Researcher: The target is the PINc domain of PhoH2 from Mycolicibacterium smegmatis. Its site is a strand edge flanked by helices and loops.

Target sequence: RTYVLDTSVLLSDPWACTRFAEHEVVVPLVVISELEAKRHHHELGWFARQALRMFDDMRLEHGRLDQPVPVGTQGGTLHVELNHSDPSVLPAGFRNDSNDARILTVAANLAAEGKHVTLVSKDIPLRV

Starting 63-residue minibinder: QHFKLRVVFMKSNNYEELIKFVESEPEPEGGVEVDPPDYDPDEEIDSSMYKLAKKLADLLANQ

Predicted complex (target, then binder):
């Protein structure tokens, strides 16, 4: 199965990408941009920096993250998705330029290729 | 425009329960299936991703 993580998951657990067992983990590029925007946030900054450090360490170890790299201990993989942004997969009445819409668009494009895609969010606990 | 997407909201960092839940559910028939956060169903869900995913699901159901 393929799990797409939104930003809130990484802000609650910087190492979430390692926790999906043998499954494929996908992080849309816009999620990285949102983490960068939180680097110096008074409450979330530490979590954002840990997640970004993890991605930097993996990139240095494997050379690139836009292709799957091994994570965890159960055969799972991770990549940062630079593509799959084509909005034509979405219905014409769905027009939204938000980062959440961009994340949904990536997940929808992956699903349109025949992958079994689950988008994981945690939009509630970290807002307190 | 033919895809099957599930959107799930985590209450805790229990990844094993999340994975078991996803594996136990039937595949979506089409469009977007949104599993709401586990809280009072009468409350307005104050999540931008949830609201947006529901809007997408509703649009696809009305095609």
């Amino acid at each position: 199965r393929t799990y797409v993580l939104d930003t809130s998951v990484l802000l609650s657990d910087p190492w979430a990408c390692t926790r999906f067992a043998e499954h494929e983990v996908v992080v849309p590029l816009v999620v990285i941009s949102e983490l960068e925007a939180k680097r110096h946030h008074h409450e979330l900054g530490w979590f954002a920096r840990q997640a970004l450090r993890m991605f930097d360490d993996m990139r240095l170890e494997h050379g690139r993250l836009d292709q799957p790299v091994p994570v965890g201990t159960q055969g799972g993989t991770l990549h940062v998705e630079l593509n799959h942004s084509d909005p034509s997969v979405l219905p014409a009445g769905f027009r939204n330029d938000s980062n959440d819409a961009r994340i949904l668009t990536v997940a929808a494009n992956l699903a349109a290729e025949g992958k079994h895609v689950t988008l994981v969010s945690k939009d509630i606990p970290l807002r307190v | 425009q033919h895809f099957k997407l599930r959107v799930v909201f985590m209450k805790s960092n229990n990844y094993e329960e999340l994975i078991k839940f996803v594996e136990s559910e039937p595949e979506p028939e089409g469009g977007v299936e949104v599993d709401p956060p586990d809280y009072d169903p009468d409350e307005e869900i104050d999540s931008s991703m949830y609201k947006l995913a529901k809007k997408l699901a509703d649009l696809l159901a009305n095609q």

Modeller: The binder's first strand pairs with target Val117, Leu119 and Ser121, and its two helices cover the neighbouring surfaces. Every structure and effect on binding here comes from computation rather than experiment. Each step mutates the best design so far, which changes only when I say so.

Researcher: Binder Glu23 hydrogen-bonds to target His23, Leu52 nestles among target residues including Phe94 and Leu104, and Lys55 grazes Phe94. Do Glu23→Asp, Leu52→Ala and Lys55→Arg make a weaker or stronger predicted partner?

Modeller: Apparently neither. Asp23 forms a salt bridge with target Arg1 and Arg55 hydrogen-bonds to target Gly93, perhaps offsetting the packing lost with Ala52.

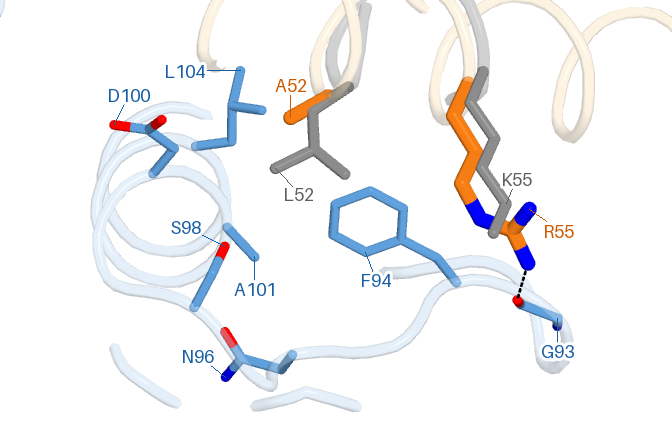
Leu52→Ala and Lys55→Arg, with old side chains gray, new ones orange, and target residues including Gly93, Phe94 and Leu104 blue. Only one of the repeated predictions is pictured each time, with dashes for its possible hydrogen bonds; the text follows the consensus of the predictions, so the two can differ.

Researcher: Binder Arg6 lies against target Thr118, Lys11 brushes target Lys122, and Val22 meets target Arg1, Tyr3 and Thr118. Do Arg6→Ile, Lys11→Asp and Val22→Trp improve binding?

Modeller: No, a predicted regression. Ile6 preserves the strand pairing, but Trp22 trades valine's packing for a backbone hydrogen bond to target Arg1. The ring may fit poorly, though its effect isn't isolated.

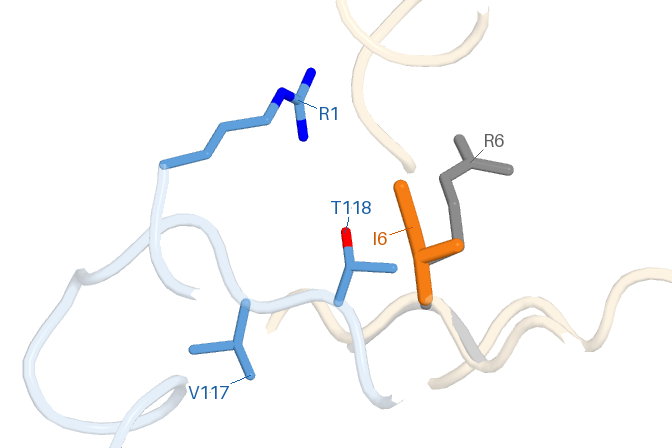
Arg6→Ile beside target Arg1, Val117 and Thr118.

Researcher: Binder Leu5 touches target Ala107 and Val117, Arg6 touches target Thr118, and Met49 reaches target Asp100, Ile103, Leu104 and Leu119. Tell me plainly whether Leu5→Met, Arg6→Ser and Met49→Leu help or harm.

Modeller: They harm predicted binding. Met5 adds target Ala108, but Ser6 loses Thr118, and Leu49 exchanges Ile103 for target Asp6. Branched leucine may fit this hydrophobic patch less well than flexible methionine.

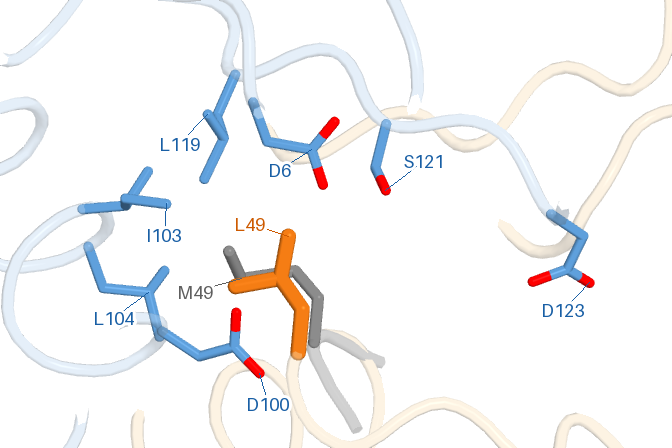
Met49→Leu among target Asp6, Asp100, Ile103, Leu104 and Leu119.

Researcher: Binder Pro37 and Asp42 have no lasting target contact, while Leu52 sits against target Phe94 and Leu104. Is the Pro37→Phe, Asp42→Gly, Leu52→Ala variant weaker or stronger?

Modeller: Stronger, the prediction says, so it becomes the best design so far. Ala52 only skims the target and neither new loop residue engages it, but binder Leu56 gains target Leu104, and binder Ser12 a backbone hydrogen bond to target Lys122. The binder may settle differently; no single mutation can be credited.

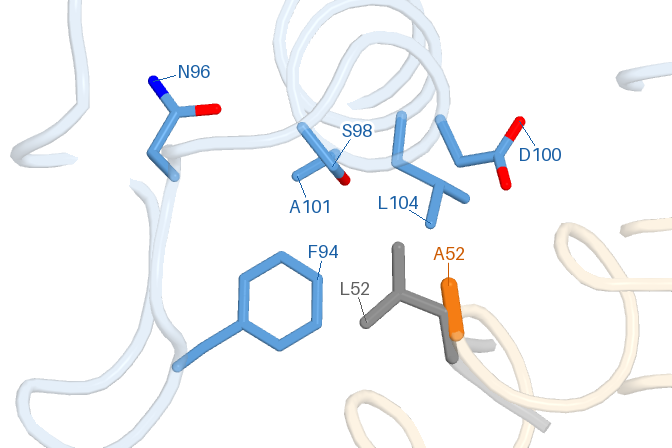
Leu52→Ala facing target Phe94, Asp100, Ala101 and Leu104.

Researcher: Binder Ser12 has that bond to Lys122, Asn14 has no regular partner, and Glu23 bonds to target His23. Are Ser12→Thr, Asn14→Asp and Glu23→Asp an improvement?

Modeller: No; predicted binding is neither better nor worse. Thr12 keeps the backbone bond. Asp23 gains a salt bridge to target Arg1 as binder Glu27 loses its own, probably an even trade.

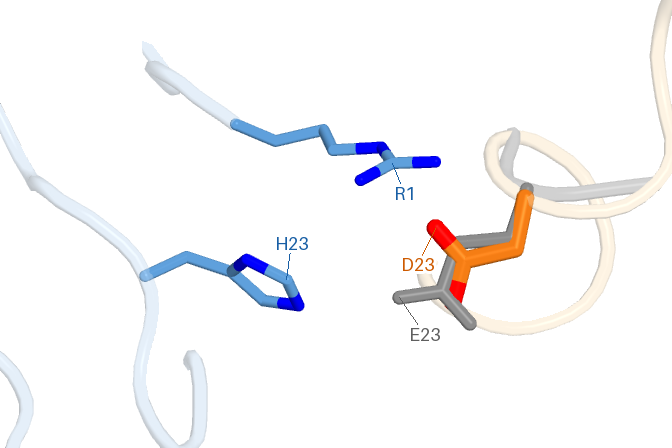
Glu23→Asp near target Arg1 and His23.

Researcher: Binder Val22 rests on target Tyr3, and Glu27 engages target Arg1 and His116. Do Val22→Tyr and Glu27→Asp weaken or strengthen modelled binding?

Modeller: Apparently neither. Tyr22 merely grazes Arg1, while Asp27 keeps both the salt bridge and the hydrogen bond, suggesting that a shorter acid suffices.

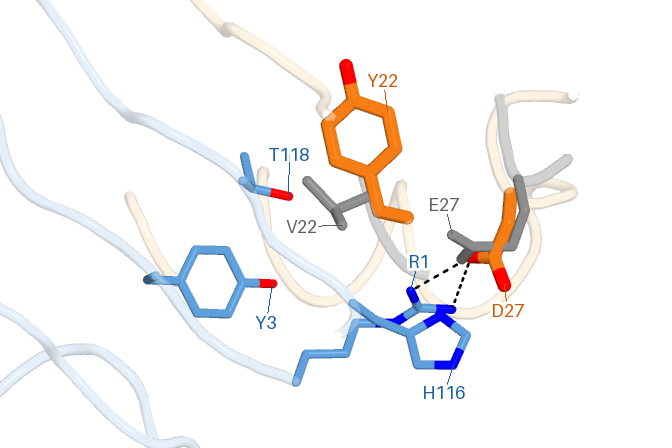
Glu27→Asp and Val22→Tyr with target Arg1, Tyr3, His116 and Thr118.

Researcher: Binder Phe3 covers target Ala108, Ala111 and Ala112, Tyr39 brushes target Asp123, and Met49 fills the patch around target Leu104 and Leu119. Do Phe3→Val, Tyr39→Asp and Met49→Arg help or harm?

Modeller: They harm predicted binding greatly. Val3 retains only Ala108, and Asp39 has no stable contact. Arg49 forms salt bridges with target Asp6, Glu34 and Asp100 but leaves both leucines. Charge pairs seemingly cannot repay the lost hydrophobic packing.

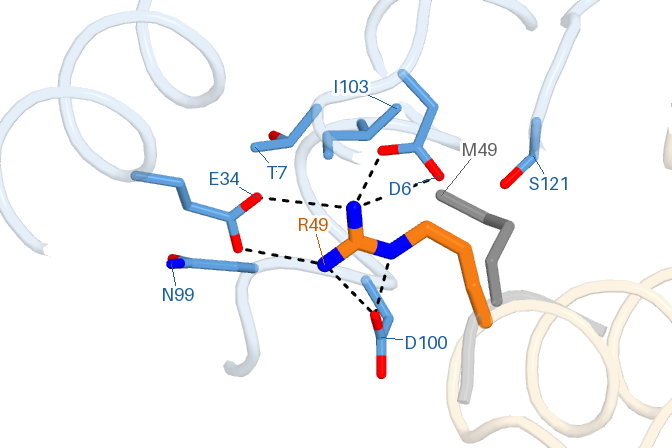
Met49→Arg among target Asp6, Glu34, Asp100 and Ile103.

Researcher: Binder Phe3 covers those alanines, while Tyr39 and Ser47 lightly touch the target around Asp123. Do Phe3→Leu, Tyr39→Phe and Ser47→His improve binding?

Modeller: No, a computed regression. Phe39 leans on Asp123 and His47 hydrogen-bonds to target Lys122, but Leu3 reaches only target Ala108. The flat alanine surface probably prefers a broad ring.

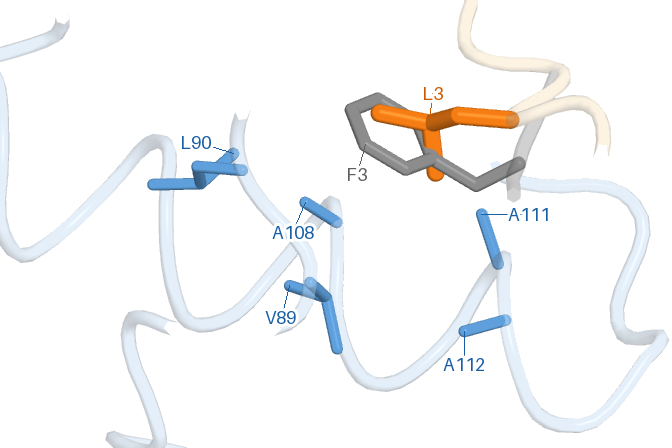
Phe3→Leu beside target Ala108, Ala111 and Ala112.

Researcher: Binder Leu59 lies on target Pro91, Gly93 and Phe94, Leu60 on Pro91, and Phe3 on the alanines. Is the Phe3→Asn, Leu59→Tyr, Leu60→Ser variant weaker or stronger?

Modeller: Weaker, by prediction. Asn3 and Tyr59 hydrogen-bond to the target backbone at Val89 and Gly93, respectively, but Asn3 leaves the alanines and Ser60 scarcely reaches Pro91. Lost nonpolar contact is the likely cost.

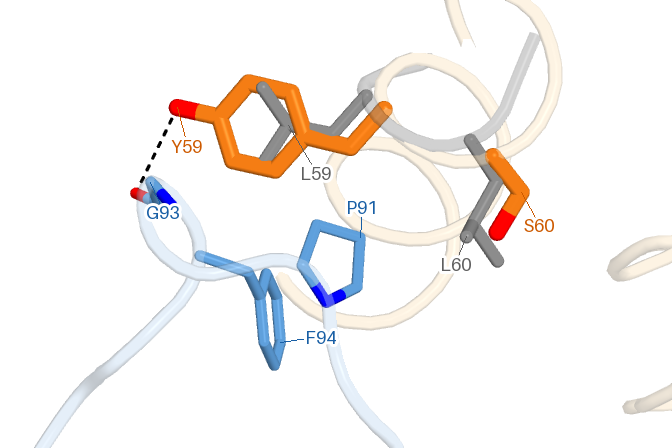
Leu59→Tyr and Leu60→Ser with target Pro91, Gly93 and Phe94.

Researcher: Binder Lys55 now lacks a stable contact, and Leu59 lies on that same target loop. Are Lys55→Arg and Leu59→Ile an improvement?

Modeller: Yes, a predicted improvement, and both carry forward. Ile59 keeps target Pro91 and Phe94. Arg55 rests against Phe94 and hydrogen-bonds to the backbone of target Gly93 and Phe94, so its guanidinium group may help hold the loop.

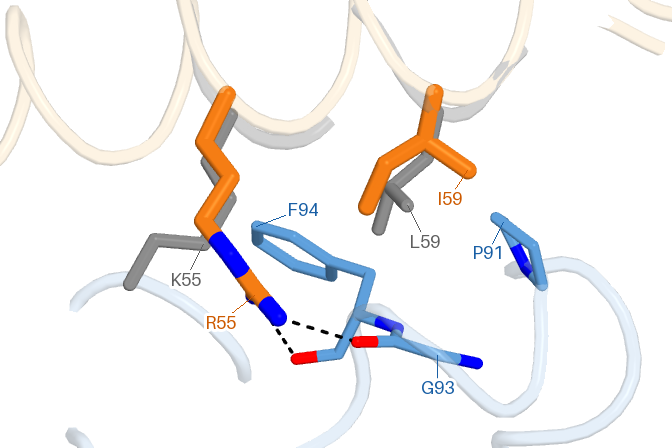
Leu59→Ile and Lys55→Arg against target Pro91, Gly93 and Phe94.

Researcher: Binder Gln1 touches target Val89, and Arg55 makes those backbone bonds. Plainly, do Gln1→Pro and Arg55→Glu help or harm predicted binding?

Modeller: Neither, really. Pro1 disengages, and Glu55 loses the bonds while staying against target Phe94. That casts doubt on those bonds as the source of the previous gain.

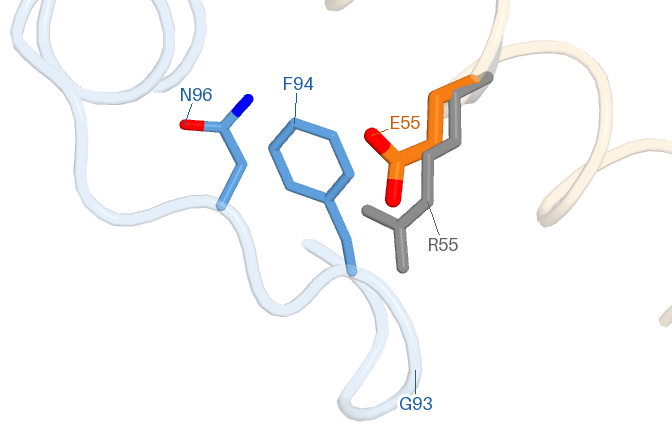
Arg55→Glu near target Gly93, Phe94 and Asn96.

Researcher: Binder Asp40 and Lys54 have no settled target contacts. Do Asp40→Glu and Lys54→Arg make a weaker or stronger modelled partner?

Modeller: Apparently neither. Both keep their charge and stay off the interface, which probably explains it.

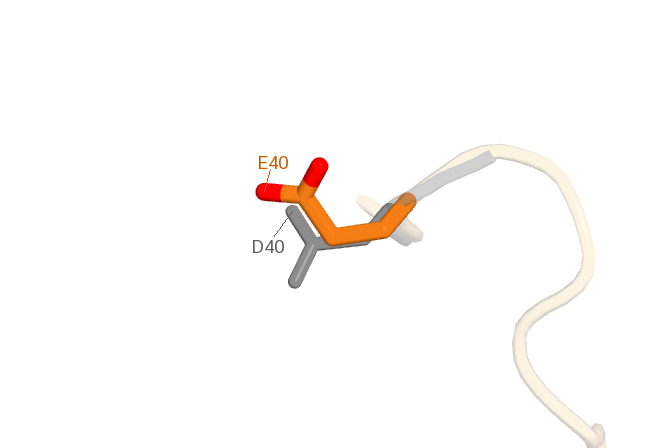
Asp40→Glu, with no target residue close enough to draw.

Researcher: Binder Lys51 is similarly unengaged. Do Asp40→Glu, Lys51→Arg and Lys54→Arg together improve binding?

Modeller: No; computed binding is about level. These conservative replacements also find no lasting partner on the target.

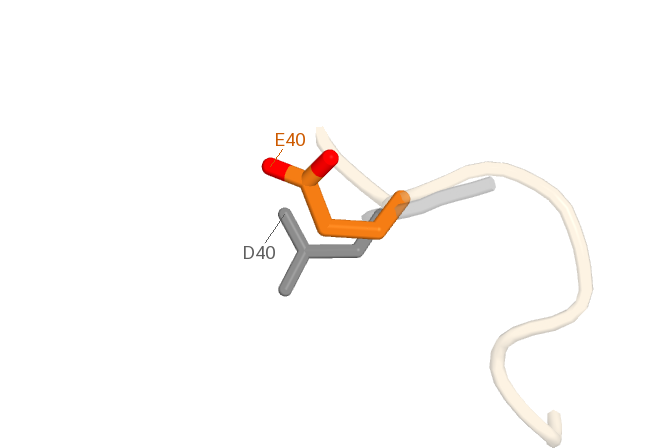
Asp40→Glu, without any target residue in range.

Researcher: Binder Asp35, on the second strand, is off the interface like Asp40 and Lys51. Do Asp35→Val, Asp40→Glu and Lys51→Arg help or harm?

Modeller: They help predicted binding slightly, giving a new best design so far. None gains a steady target contact. Valine generally suits strands, but the contacts don't explain this result.

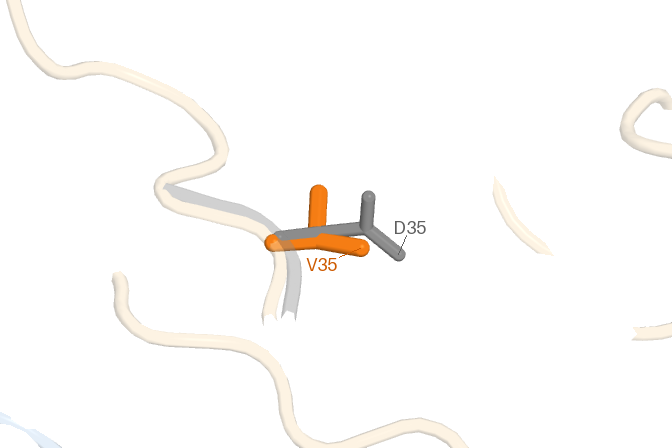
Asp35→Val, with no target residue near enough to show.

Researcher: Binder Ala52 skims target Phe94, Asp100 and Leu104, Lys54 is free, and Ile59 meets target Pro91 and Phe94. Is the Ala52→Leu, Lys54→Arg, Ile59→Leu variant expected to be weaker or stronger?

Modeller: Neither, it appears. Leu52 restores close packing, but Leu59 loses Pro91 and binder Phe3 loses target Leu90, so the changes may cancel.

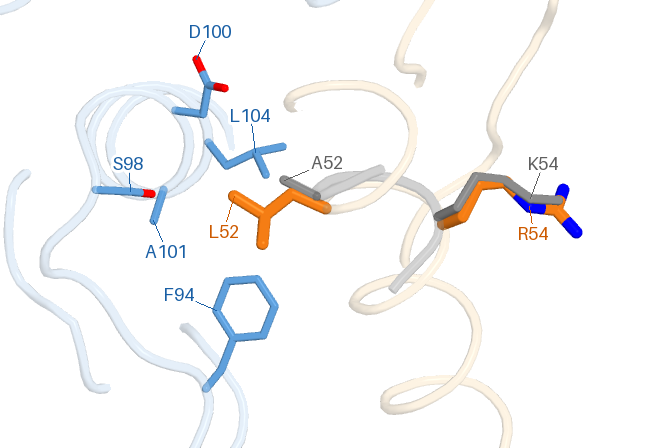
Ala52→Leu and Lys54→Arg with target Phe94, Asp100, Ala101 and Leu104.

Researcher: Binder Ile45 rests on target Asp123, and Ile59 on target Pro91 and Phe94. Are Ile45→Ser and Ile59→Ala an improvement?

Modeller: No, a predicted regression. Ser45 hydrogen-bonds to Asp123, but Ala59 no longer reaches Phe94. Both smaller side chains probably bury less surface.

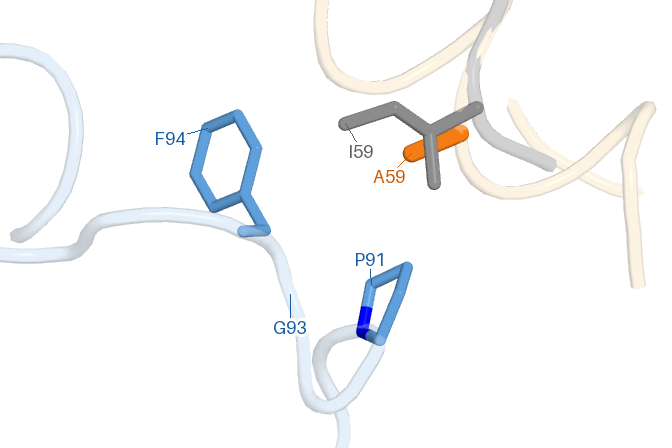
Ile59→Ala opposite target Pro91, Gly93 and Phe94.

Researcher: Binder Glu23 bonds to target His23 near the like-charged target Glu22, Arg51 is free, and Ile59 spans target Pro91 and Phe94. Tell me whether Glu23→Asp, Arg51→Lys and Ile59→Phe help or harm.

Modeller: Neither, in the prediction. Asp23 pairs with target Arg1, and Phe59 touches Pro91 and target Gly93 but misses Phe94. Gains and losses may balance.

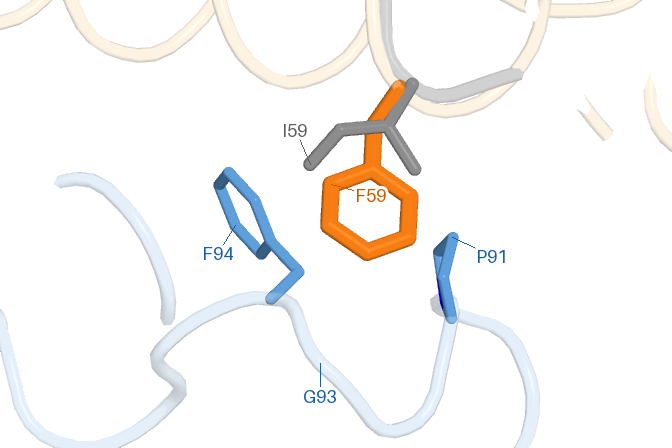
Ile59→Phe beside target Pro91, Gly93 and Phe94.

Researcher: Binder Val7 touches target Leu119, Tyr39 grazes target Asp123, and Arg55 bonds to target Gly93. Do Val7→Phe, Tyr39→Arg and Arg55→Ile make a weaker or stronger partner?

Modeller: Far weaker, as modelled. Phe7 adds target Leu104, Arg39 forms a salt bridge with Asp123, and Ile55 swaps the bond for contact with target Phe94. These contacts don't explain so large a drop; possibly Phe7 crowds the paired strands.

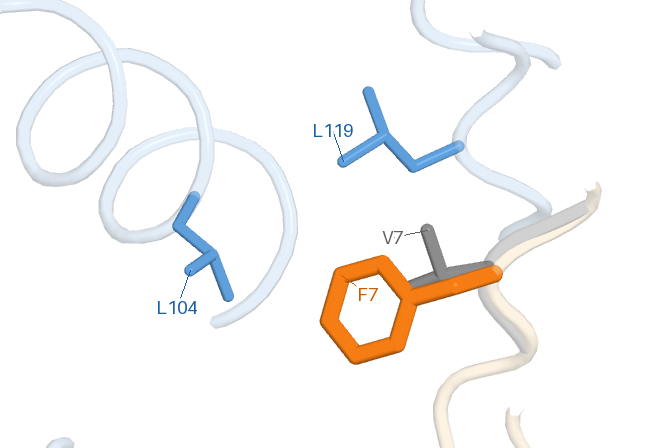
Val7→Phe with target Leu104 and Leu119.

Researcher: Binder Glu23 bonds to target His23, Ala52 skims the surface around target Leu104, and Ile59 meets target Pro91 and Phe94. Do Glu23→Asp, Ala52→Leu and Ile59→Phe improve binding?

Modeller: Yes, a slight predicted improvement, and they are kept. Asp23 pairs with target Arg1, Leu52 fits against target Phe94, Asp100, Ala101 and Leu104, and Phe59 covers Pro91 and Phe94. Each appears in an earlier neutral step, so the combination may be what matters.

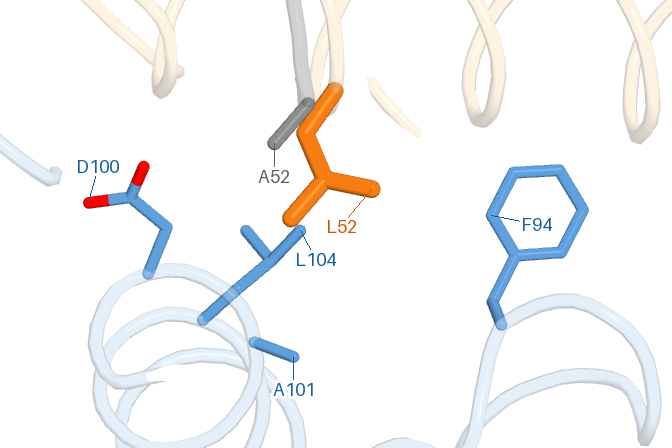
Ala52→Leu against target Phe94, Asp100, Ala101 and Leu104.

Researcher: Which design is best overall?

Modeller: That one, with this sequence: QHFKLRVVFMKSNNYEELIKFVDSEPEPEGGVEVVPFDYEPGEEIDSSMYRLAKRLADFLANQ

It carries Glu23→Asp, Asp35→Val, Pro37→Phe, Asp40→Glu, Asp42→Gly, Lys51→Arg, Lys55→Arg and Leu59→Phe. Its predicted binding is far better than the starting design's, and its interface is modelled with confidence.

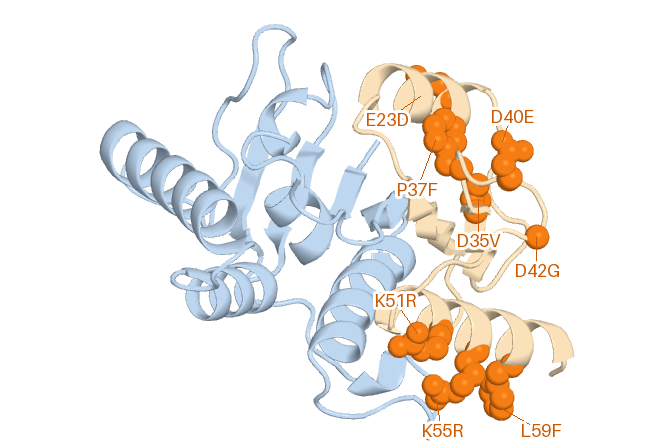
The final complex, with the target pale blue, the binder pale orange and side chains that differ from the start as orange spheres.

Researcher: What does this target want from a binder?

Modeller: The predictions favor a strand paired through the backbone of binder residues 6, 8 and 10, with hydrophobic packing alongside. That means Phe3 over the target's alanines, compact Val7 by target Leu119, flexible Met49 by target Ile103, and sizeable nonpolar residues at 56 and 59 against target Pro91 and Phe94. Binder position 52 accepts alanine or leucine depending on context, and acids at 23 and 27 suit target Arg1.

They disfavor losing the ring at binder position 3, replacing Met49 with leucine or arginine, enlarging Val7, and trading nonpolar packing for polar contacts. Because the mutations come in groups, each of these preferences is an inference.